Student: The target is an Hpt domain-containing protein from Arthrobacter: MMTTAEHAPDLLHREQLLDLADQLGPASCREFVGNYVAMWEGRFDRLRTAVIAADDAAAMDVVLSIKIASEMAGAQRLAALARCAQERLKQVGAADLASMLGVIAVCGQETMPCLLASLD

The starting nanobody, numbered sequentially like the target, is: QVQLVESGGGVVQPGRSLRLSCAASGFTFRIYPMGWYRQAPGKQRELVAYINVFGSETRYADSVKGRFTISRDNSKNTMYLQMNSLKPEDTAVYYCARALNGPDDVDYWGQGTQVTVSS

Folding the sequences together gives this model.
Amino acid sequence: MMTTAEHAPDLLHREQLLDLADQLGPASCREFVGNYVAMWEGRFDRLRTAVIAADDAAAMDVVLSIKIASEMAGAQRLAALARCAQERLKQVGAADLASMLGVIAVCGQETMPCLLASLD
Amino acid sequence: QVQLVESGGGVVQPGRSLRLSCAASGFTFRIYPMGWYRQAPGKQRELVAYINVFGSETRYADSVKGRFTISRDNSKNTMYLQMNSLKPEDTAVYYCARALNGPDDVDYWGQGTQVTVSS
């Protein structure tokens, strides 16, 4: 469980990204990362909307989407935030995520250019 | 408390430019879509320009497309409206607004700033 005493991980887990490229091939990996980046703002908007509406089911759906896609793409800081969000959602509910929206937004906006730059 | 304070309005001649600013405070600005709206005398308030959370998508009223540009600076908690090639038809009170789920879903309005375009 993440607490205030935990340090933030690096934005990217580069070994995960290399593993993905190794398994899929460079072209398919580039396509996956490109789609991941293209979907980010929509995923964040779905999360924001669900949190403001206190819609637990919608919030969980998008939090899991962010977590799983971020883990696969090597976006490890965003994945860690999504894991934290998932835990708070289970324990309290979607409205409790309001305080995380700002840090999630910043993390995603920093992550996506870094992922794109990591592709040759 | 939520505050939206417009500035930059005034009286200008047709063809000139104005830049409106909206200073936001009392909430987390970067996670809200925002808009500029206007109300001319005797008319209903209408959307002028709308900007999403990240500034990557914008929407404009047909009457201002190509002339007006909405932008935001999340580091300064400020939204802008650059208004070029102003026409007498642009005369109105201009309002900054915080939206939730699109331009029709506004939950806070600024006080407004007068823009008057006349020869």

Tutor: Every structure and outcome here is a computed prediction, with no experimental check behind it.

Student: What does p.Glu57Thr + p.Leu100Asn do to the binder?

Tutor: Glu57 in CDR2 has no steady target contact, while Leu100 in CDR3 makes a backbone hydrogen bond to target Arg48. The pair is predicted to be strongly deleterious. No reliable pose emerges, and neither replacement can be singled out. The starting sequence remains the working design.

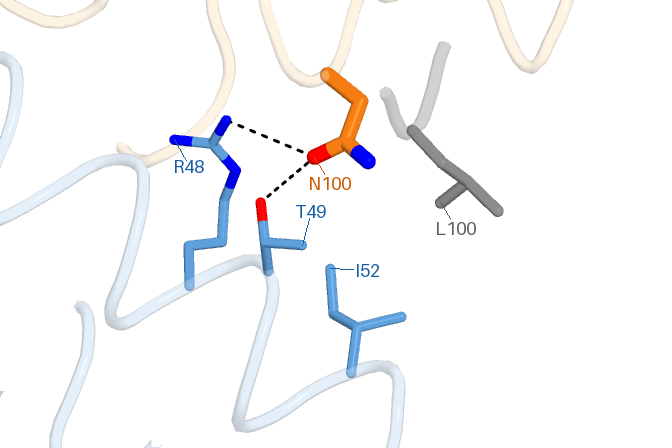
Binder p.Leu100Asn, with the old side chain gray, the new one orange, and target Arg48, Thr49 and Ile52 blue. These views use one predicted model apiece and draw its polar contacts as dashes; a bond that most other predictions lack is treated as absent in the text.

Student: What about p.Phe54Ser?

Tutor: Phe54 in CDR2 rests against target Glu41, Phe44, Ala105 and Gln109. The variant is a much poorer predicted binder and cannot be placed with confidence. A small polar serine probably cannot cover the surface that the ring does.

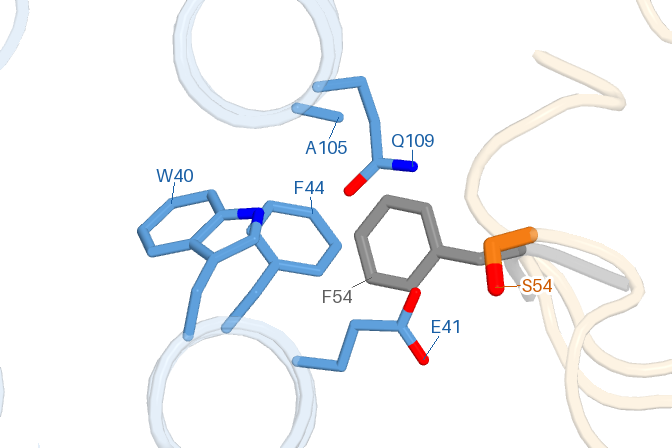
Binder p.Phe54Ser, laid onto the earlier pose, with target Trp40, Glu41, Phe44, Ala105 and Gln109.

Student: And p.Glu57Thr + p.Ala99Val?

Tutor: Neither Glu57 nor CDR3's Ala99 touches the target consistently. This variant is far inferior by the score, with no dependable pose, and the contacts do not explain why. Thr57 features in both double variants so far, which makes it suspect without isolating it.

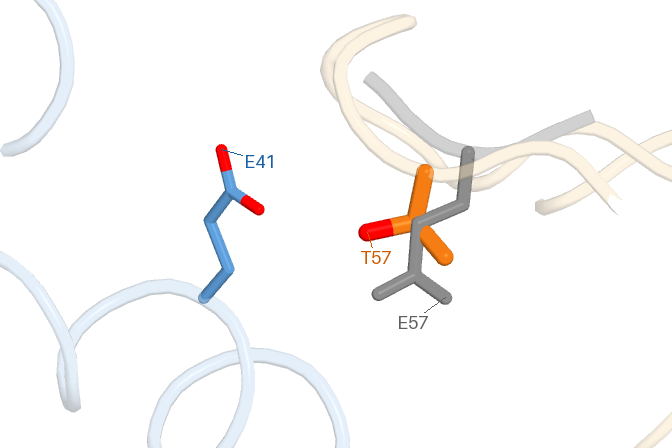
Binder p.Glu57Thr, with target Glu41.

Student: How does p.Ser56Ala fare?

Tutor: Ser56 in CDR2 hydrogen bonds to target Glu41. The replacement is expected to hurt badly, and the binder's placement becomes uncertain. Alanine lacks only the hydroxyl, so that group's bond to the glutamate likely matters.

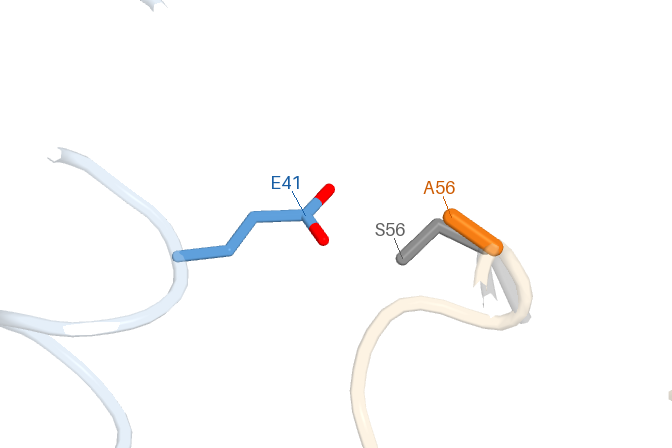
Binder p.Ser56Ala, laid onto the earlier pose, with target Glu41.

Student: What happens with p.Phe54Ile + p.Gly55Arg?

Tutor: Phe54 lies against target Glu41, Phe44, Ala105 and Gln109, whereas its CDR2 neighbor Gly55 has no stable contact. Predicted binding is far poorer, with no convincing pose. Losing the flat ring could be responsible, as could putting a bulky arginine where glycine lets the loop turn.

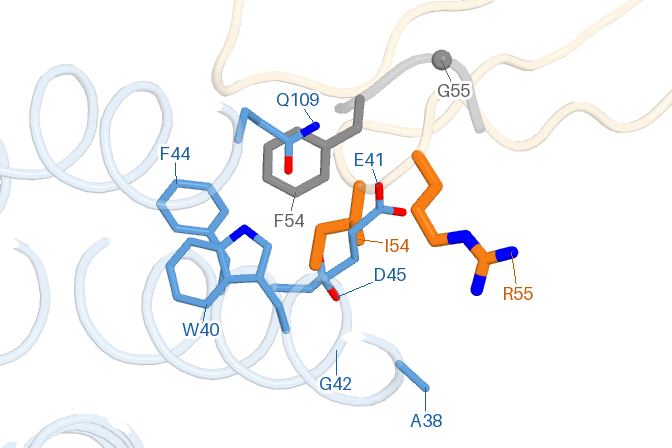
Binder p.Phe54Ile + p.Gly55Arg, laid onto the earlier pose, with target Ala38, Trp40, Glu41, Gly42, Phe44, Asp45 and Gln109.

Student: What about p.Ser56Thr + p.Leu100Ile?

Tutor: Ser56 hydrogen bonds to target Glu41, and Leu100 has its backbone bond to target Arg48. Together the replacements are predicted to be beneficial, and this becomes the working design. Both bonds persist, and Thr56 also presses against Glu41. In CDR1, Ile31 gains a backbone hydrogen bond to Arg48, and Tyr32 meets target Ile52. Branching near the backbone may settle the loops, though this variant alone cannot apportion the credit.

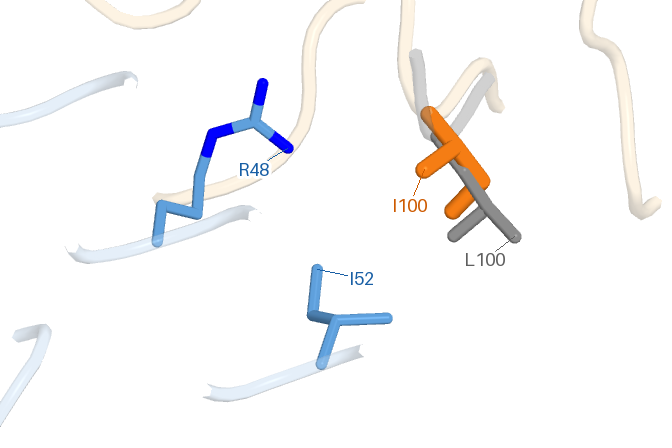
Binder p.Leu100Ile, with target Arg48 and Ile52.

Student: From there, what does p.Ile31Thr + p.Thr56Ile do?

Tutor: Ile31 has that backbone bond to target Arg48 and touches target Leu101, while Thr56 bonds to and leans on target Glu41. The variant is far inferior by the score and has no trustworthy pose. It makes a hydrophobic contact more polar and removes a hydroxyl beside a carboxylate, and either could be costly.

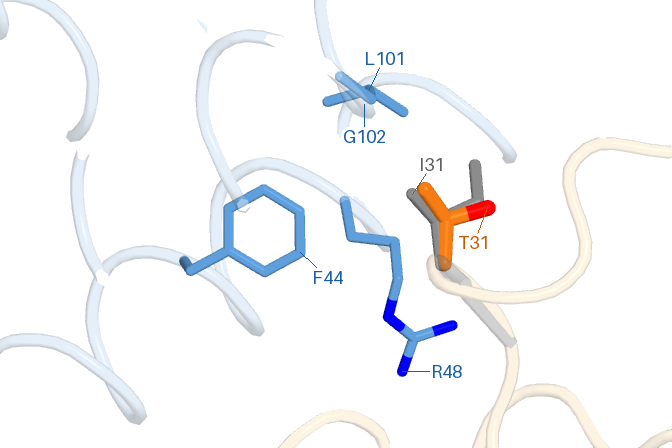
Binder p.Ile31Thr, laid onto the earlier pose, with target Phe44, Arg48, Leu101 and Gly102.

Student: And p.Pro33Glu + p.Val53Tyr?

Tutor: Pro33 in CDR1 and Val53 in CDR2 both sit against target Arg48. The pair is expected to hurt greatly, and no clear pose results. Glutamate might seem a natural partner for arginine, but losing proline's rigidity or crowding the site with tyrosine may outweigh any attraction.

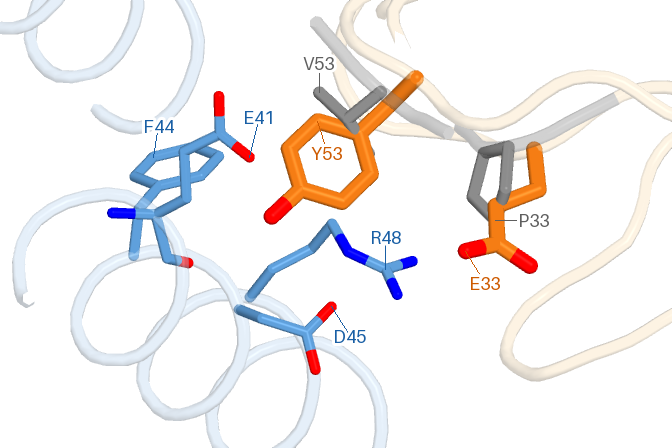
Binder p.Pro33Glu + p.Val53Tyr, with target Glu41, Phe44, Asp45 and Arg48.

Student: What does p.Thr56Ser show?

Tutor: Thr56 both hydrogen bonds to target Glu41 and nestles against it. Returning to serine is predicted to be neutral, so the working design keeps threonine. Ser56 retains the bond without the packing, suggesting that the hydroxyl matters more than the methyl. It also points to Ile100 as the main source of the earlier gain.

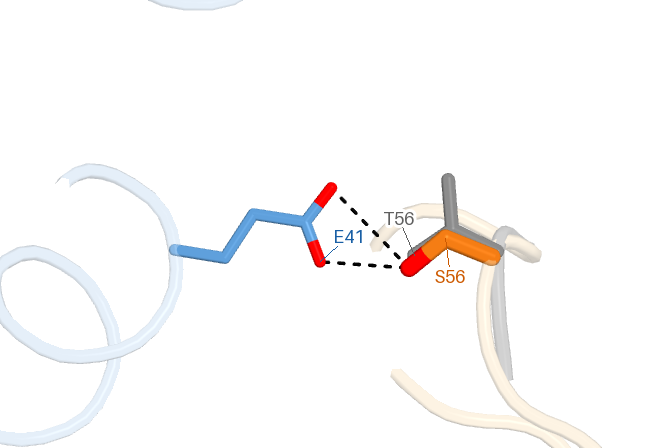
Binder p.Thr56Ser, with target Glu41.

Student: How about p.Asn52Ser?

Tutor: Asn52 in CDR2 only grazes target Glu41. The variant is a better predicted binder and becomes the working design. Ser52 hydrogen bonds to Glu41, binder Phe54 and Gly55 gain backbone bonds to it, and Phe54 now also reaches target Trp40. The shorter side chain probably lets the loop close around the glutamate.

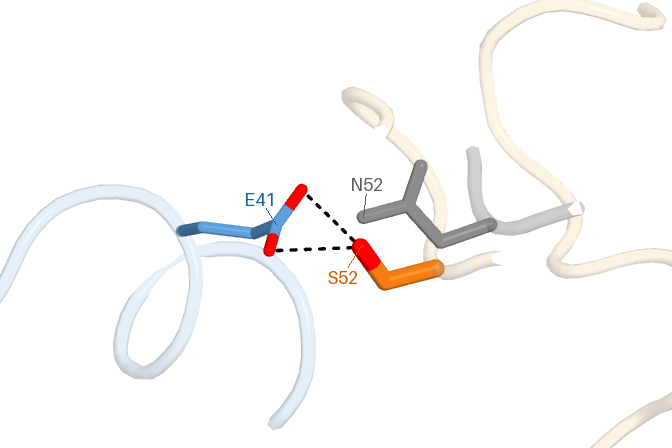
Binder p.Asn52Ser, with target Glu41.

Student: What comes of p.Ile100Asn?

Tutor: Ile100 makes the backbone bond to target Arg48 and touches target Ile52. Asparagine is superior by the score and is carried forward. It keeps both contacts and adds a hydrogen bond to Arg48, plausibly because its amide oxygen suits arginine's donor groups. The first variant also carries Asn100, so its poor showing may reflect Thr57 or the different surrounding sequence.

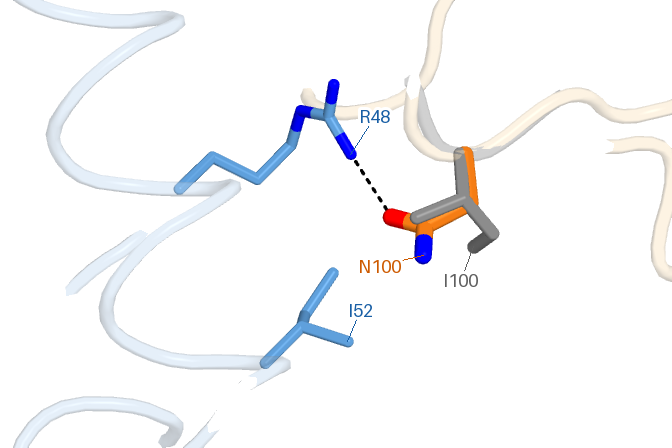
Binder p.Ile100Asn, with target Arg48 and Ile52.

Student: And p.Pro33Met?

Tutor: Pro33 still rests on target Arg48. Methionine is predicted to be strongly deleterious, leaving the pose unresolved. Like the earlier glutamate, it is long and flexible, so this position may need proline's compact shape or its restraint on the backbone.

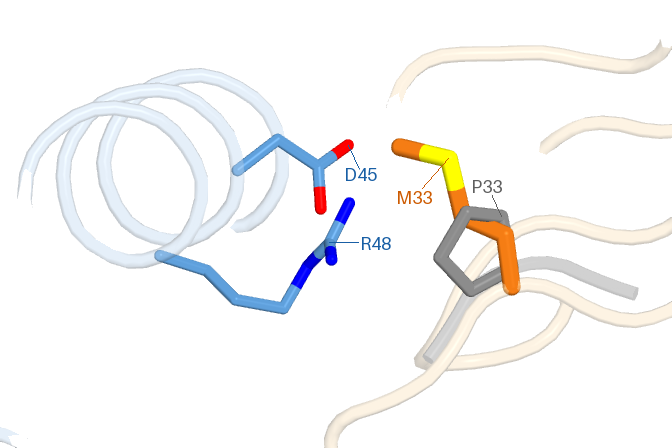
Binder p.Pro33Met, with target Asp45 and Arg48.

Student: How does p.Phe54Leu compare?

Tutor: Phe54 now contacts target Trp40, Glu41, Phe44, Ala105 and Gln109, with a backbone bond to Glu41. Leucine gives a far poorer predicted binder, with no reliable placement. Hydrophobic character alone seems insufficient, and a broad ring probably fits better beside the target's aromatic residues.

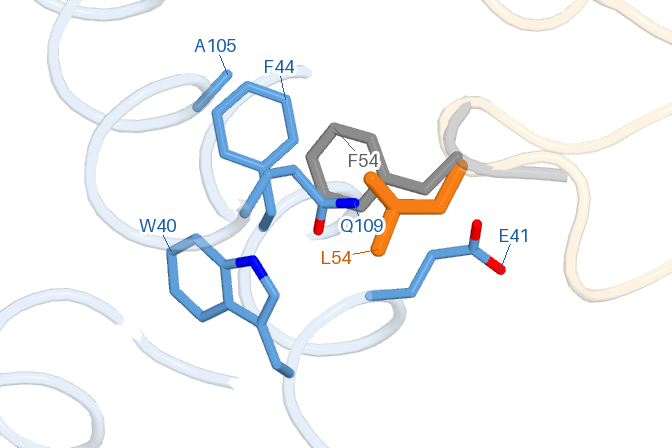
Binder p.Phe54Leu, laid onto the earlier pose, with target Trp40, Glu41, Phe44, Ala105 and Gln109.

Student: What about p.Asn100Glu?

Tutor: Asn100 bonds to target Arg48 through both backbone and side chain, and touches target Ile52. The replacement is expected to hurt severely. Glu100 keeps the backbone bond and the Ile52 contact, but loses the side-chain bond and forms no salt bridge. That loss may contribute, though isoleucine also lacks the bond, so the contacts may not explain the whole drop.

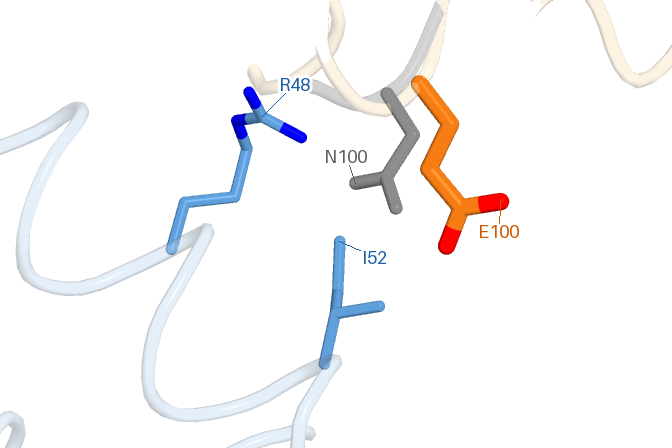
Binder p.Asn100Glu, with target Arg48 and Ile52.

Student: What does p.Phe54Lys do?

Tutor: Phe54 covers the target patch of Trp40, Glu41, Phe44, Ala105 and Gln109, and has its backbone bond to Glu41. Lysine is far inferior by the score. The binder adopts a different pose, where Lys54 forms a salt bridge with target Asp19 and touches target Gln23. The charged chain presumably suits the original, largely nonpolar patch poorly.

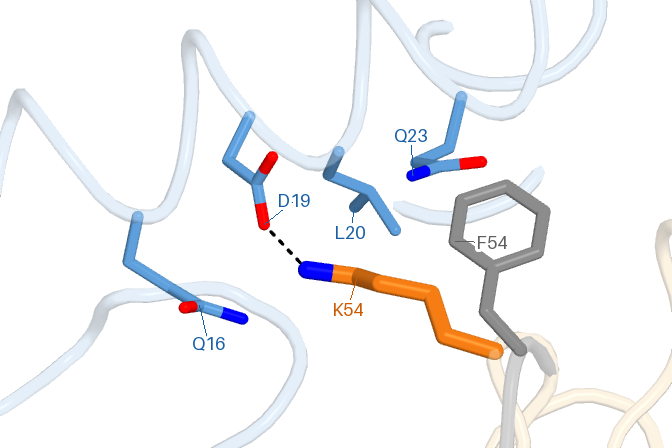
Binder p.Phe54Lys, with the old binder laid onto the new pose, beside target Gln16, Asp19, Leu20 and Gln23.

Student: And p.Val53Leu + p.Asn101Glu?

Tutor: In the working design, Val53 touches target Glu41, and Asn101 in CDR3 touches target Thr49. The pair is predicted to be deleterious and is not kept. Leu53 contacts target Glu41, Phe44 and Asp45 and makes a backbone bond to Glu41, while Glu101 still meets Thr49. However, binder Gly55 loses its backbone bond to Glu41. The larger leucine may shift the loop, or the added charge may be unfavorable.

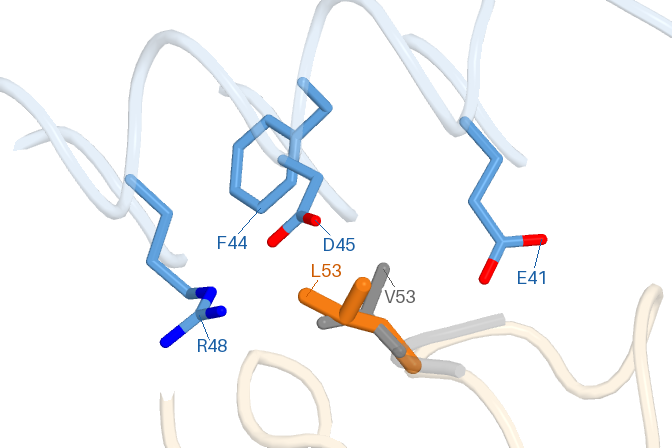
Binder p.Val53Leu, with target Glu41, Phe44, Asp45 and Arg48.

Student: Which design comes out best overall?

Tutor: The one carrying p.Asn52Ser + p.Ser56Thr + p.Leu100Asn, a far better predicted binder than the start, with a confidently modelled interface: QVQLVESGGGVVQPGRSLRLSCAASGFTFRIYPMGWYRQAPGKQRELVAYISVFGTETRYADSVKGRFTISRDNSKNTMYLQMNSLKPEDTAVYYCARANNGPDDVDYWGQGTQVTVSS

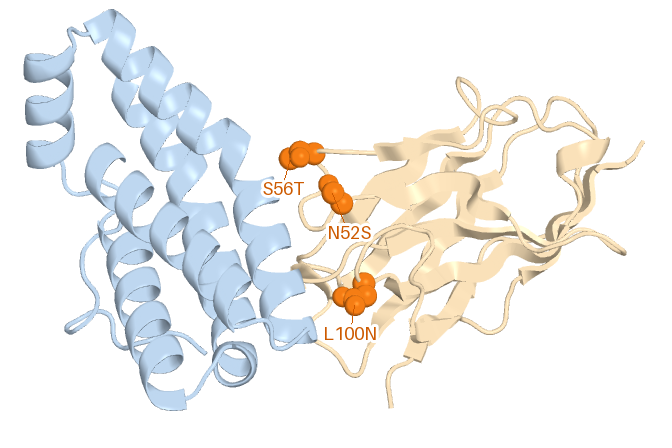
The whole final complex, with the target pale blue, the binder pale orange, and side chains that differ from the start as orange spheres.

Student: So what does this target want from a binder?

Tutor: On this helical face, the predictions favor a CDR2 that surrounds target Glu41 with hydrogen bonds, from the loop's backbone and from small hydroxyl side chains: serine at 52 and serine or threonine at 56. They favor phenylalanine at 54, beside target Trp40 and Phe44. Around target Arg48, they favor compact Pro33 and the neutral amide of Asn100, while the binder's Ile31 and Tyr32 cover nearby hydrophobic surface.

They disfavor small, aliphatic or charged replacements for binder Phe54, losing the hydroxyl at 56, long side chains at 33, and glutamate at 100, despite the nearby arginine. The replacements at binder positions 31, 53, 55, 57, 99 and 101 appear only in unfavorable pairs, so they call for caution without being individually ruled out.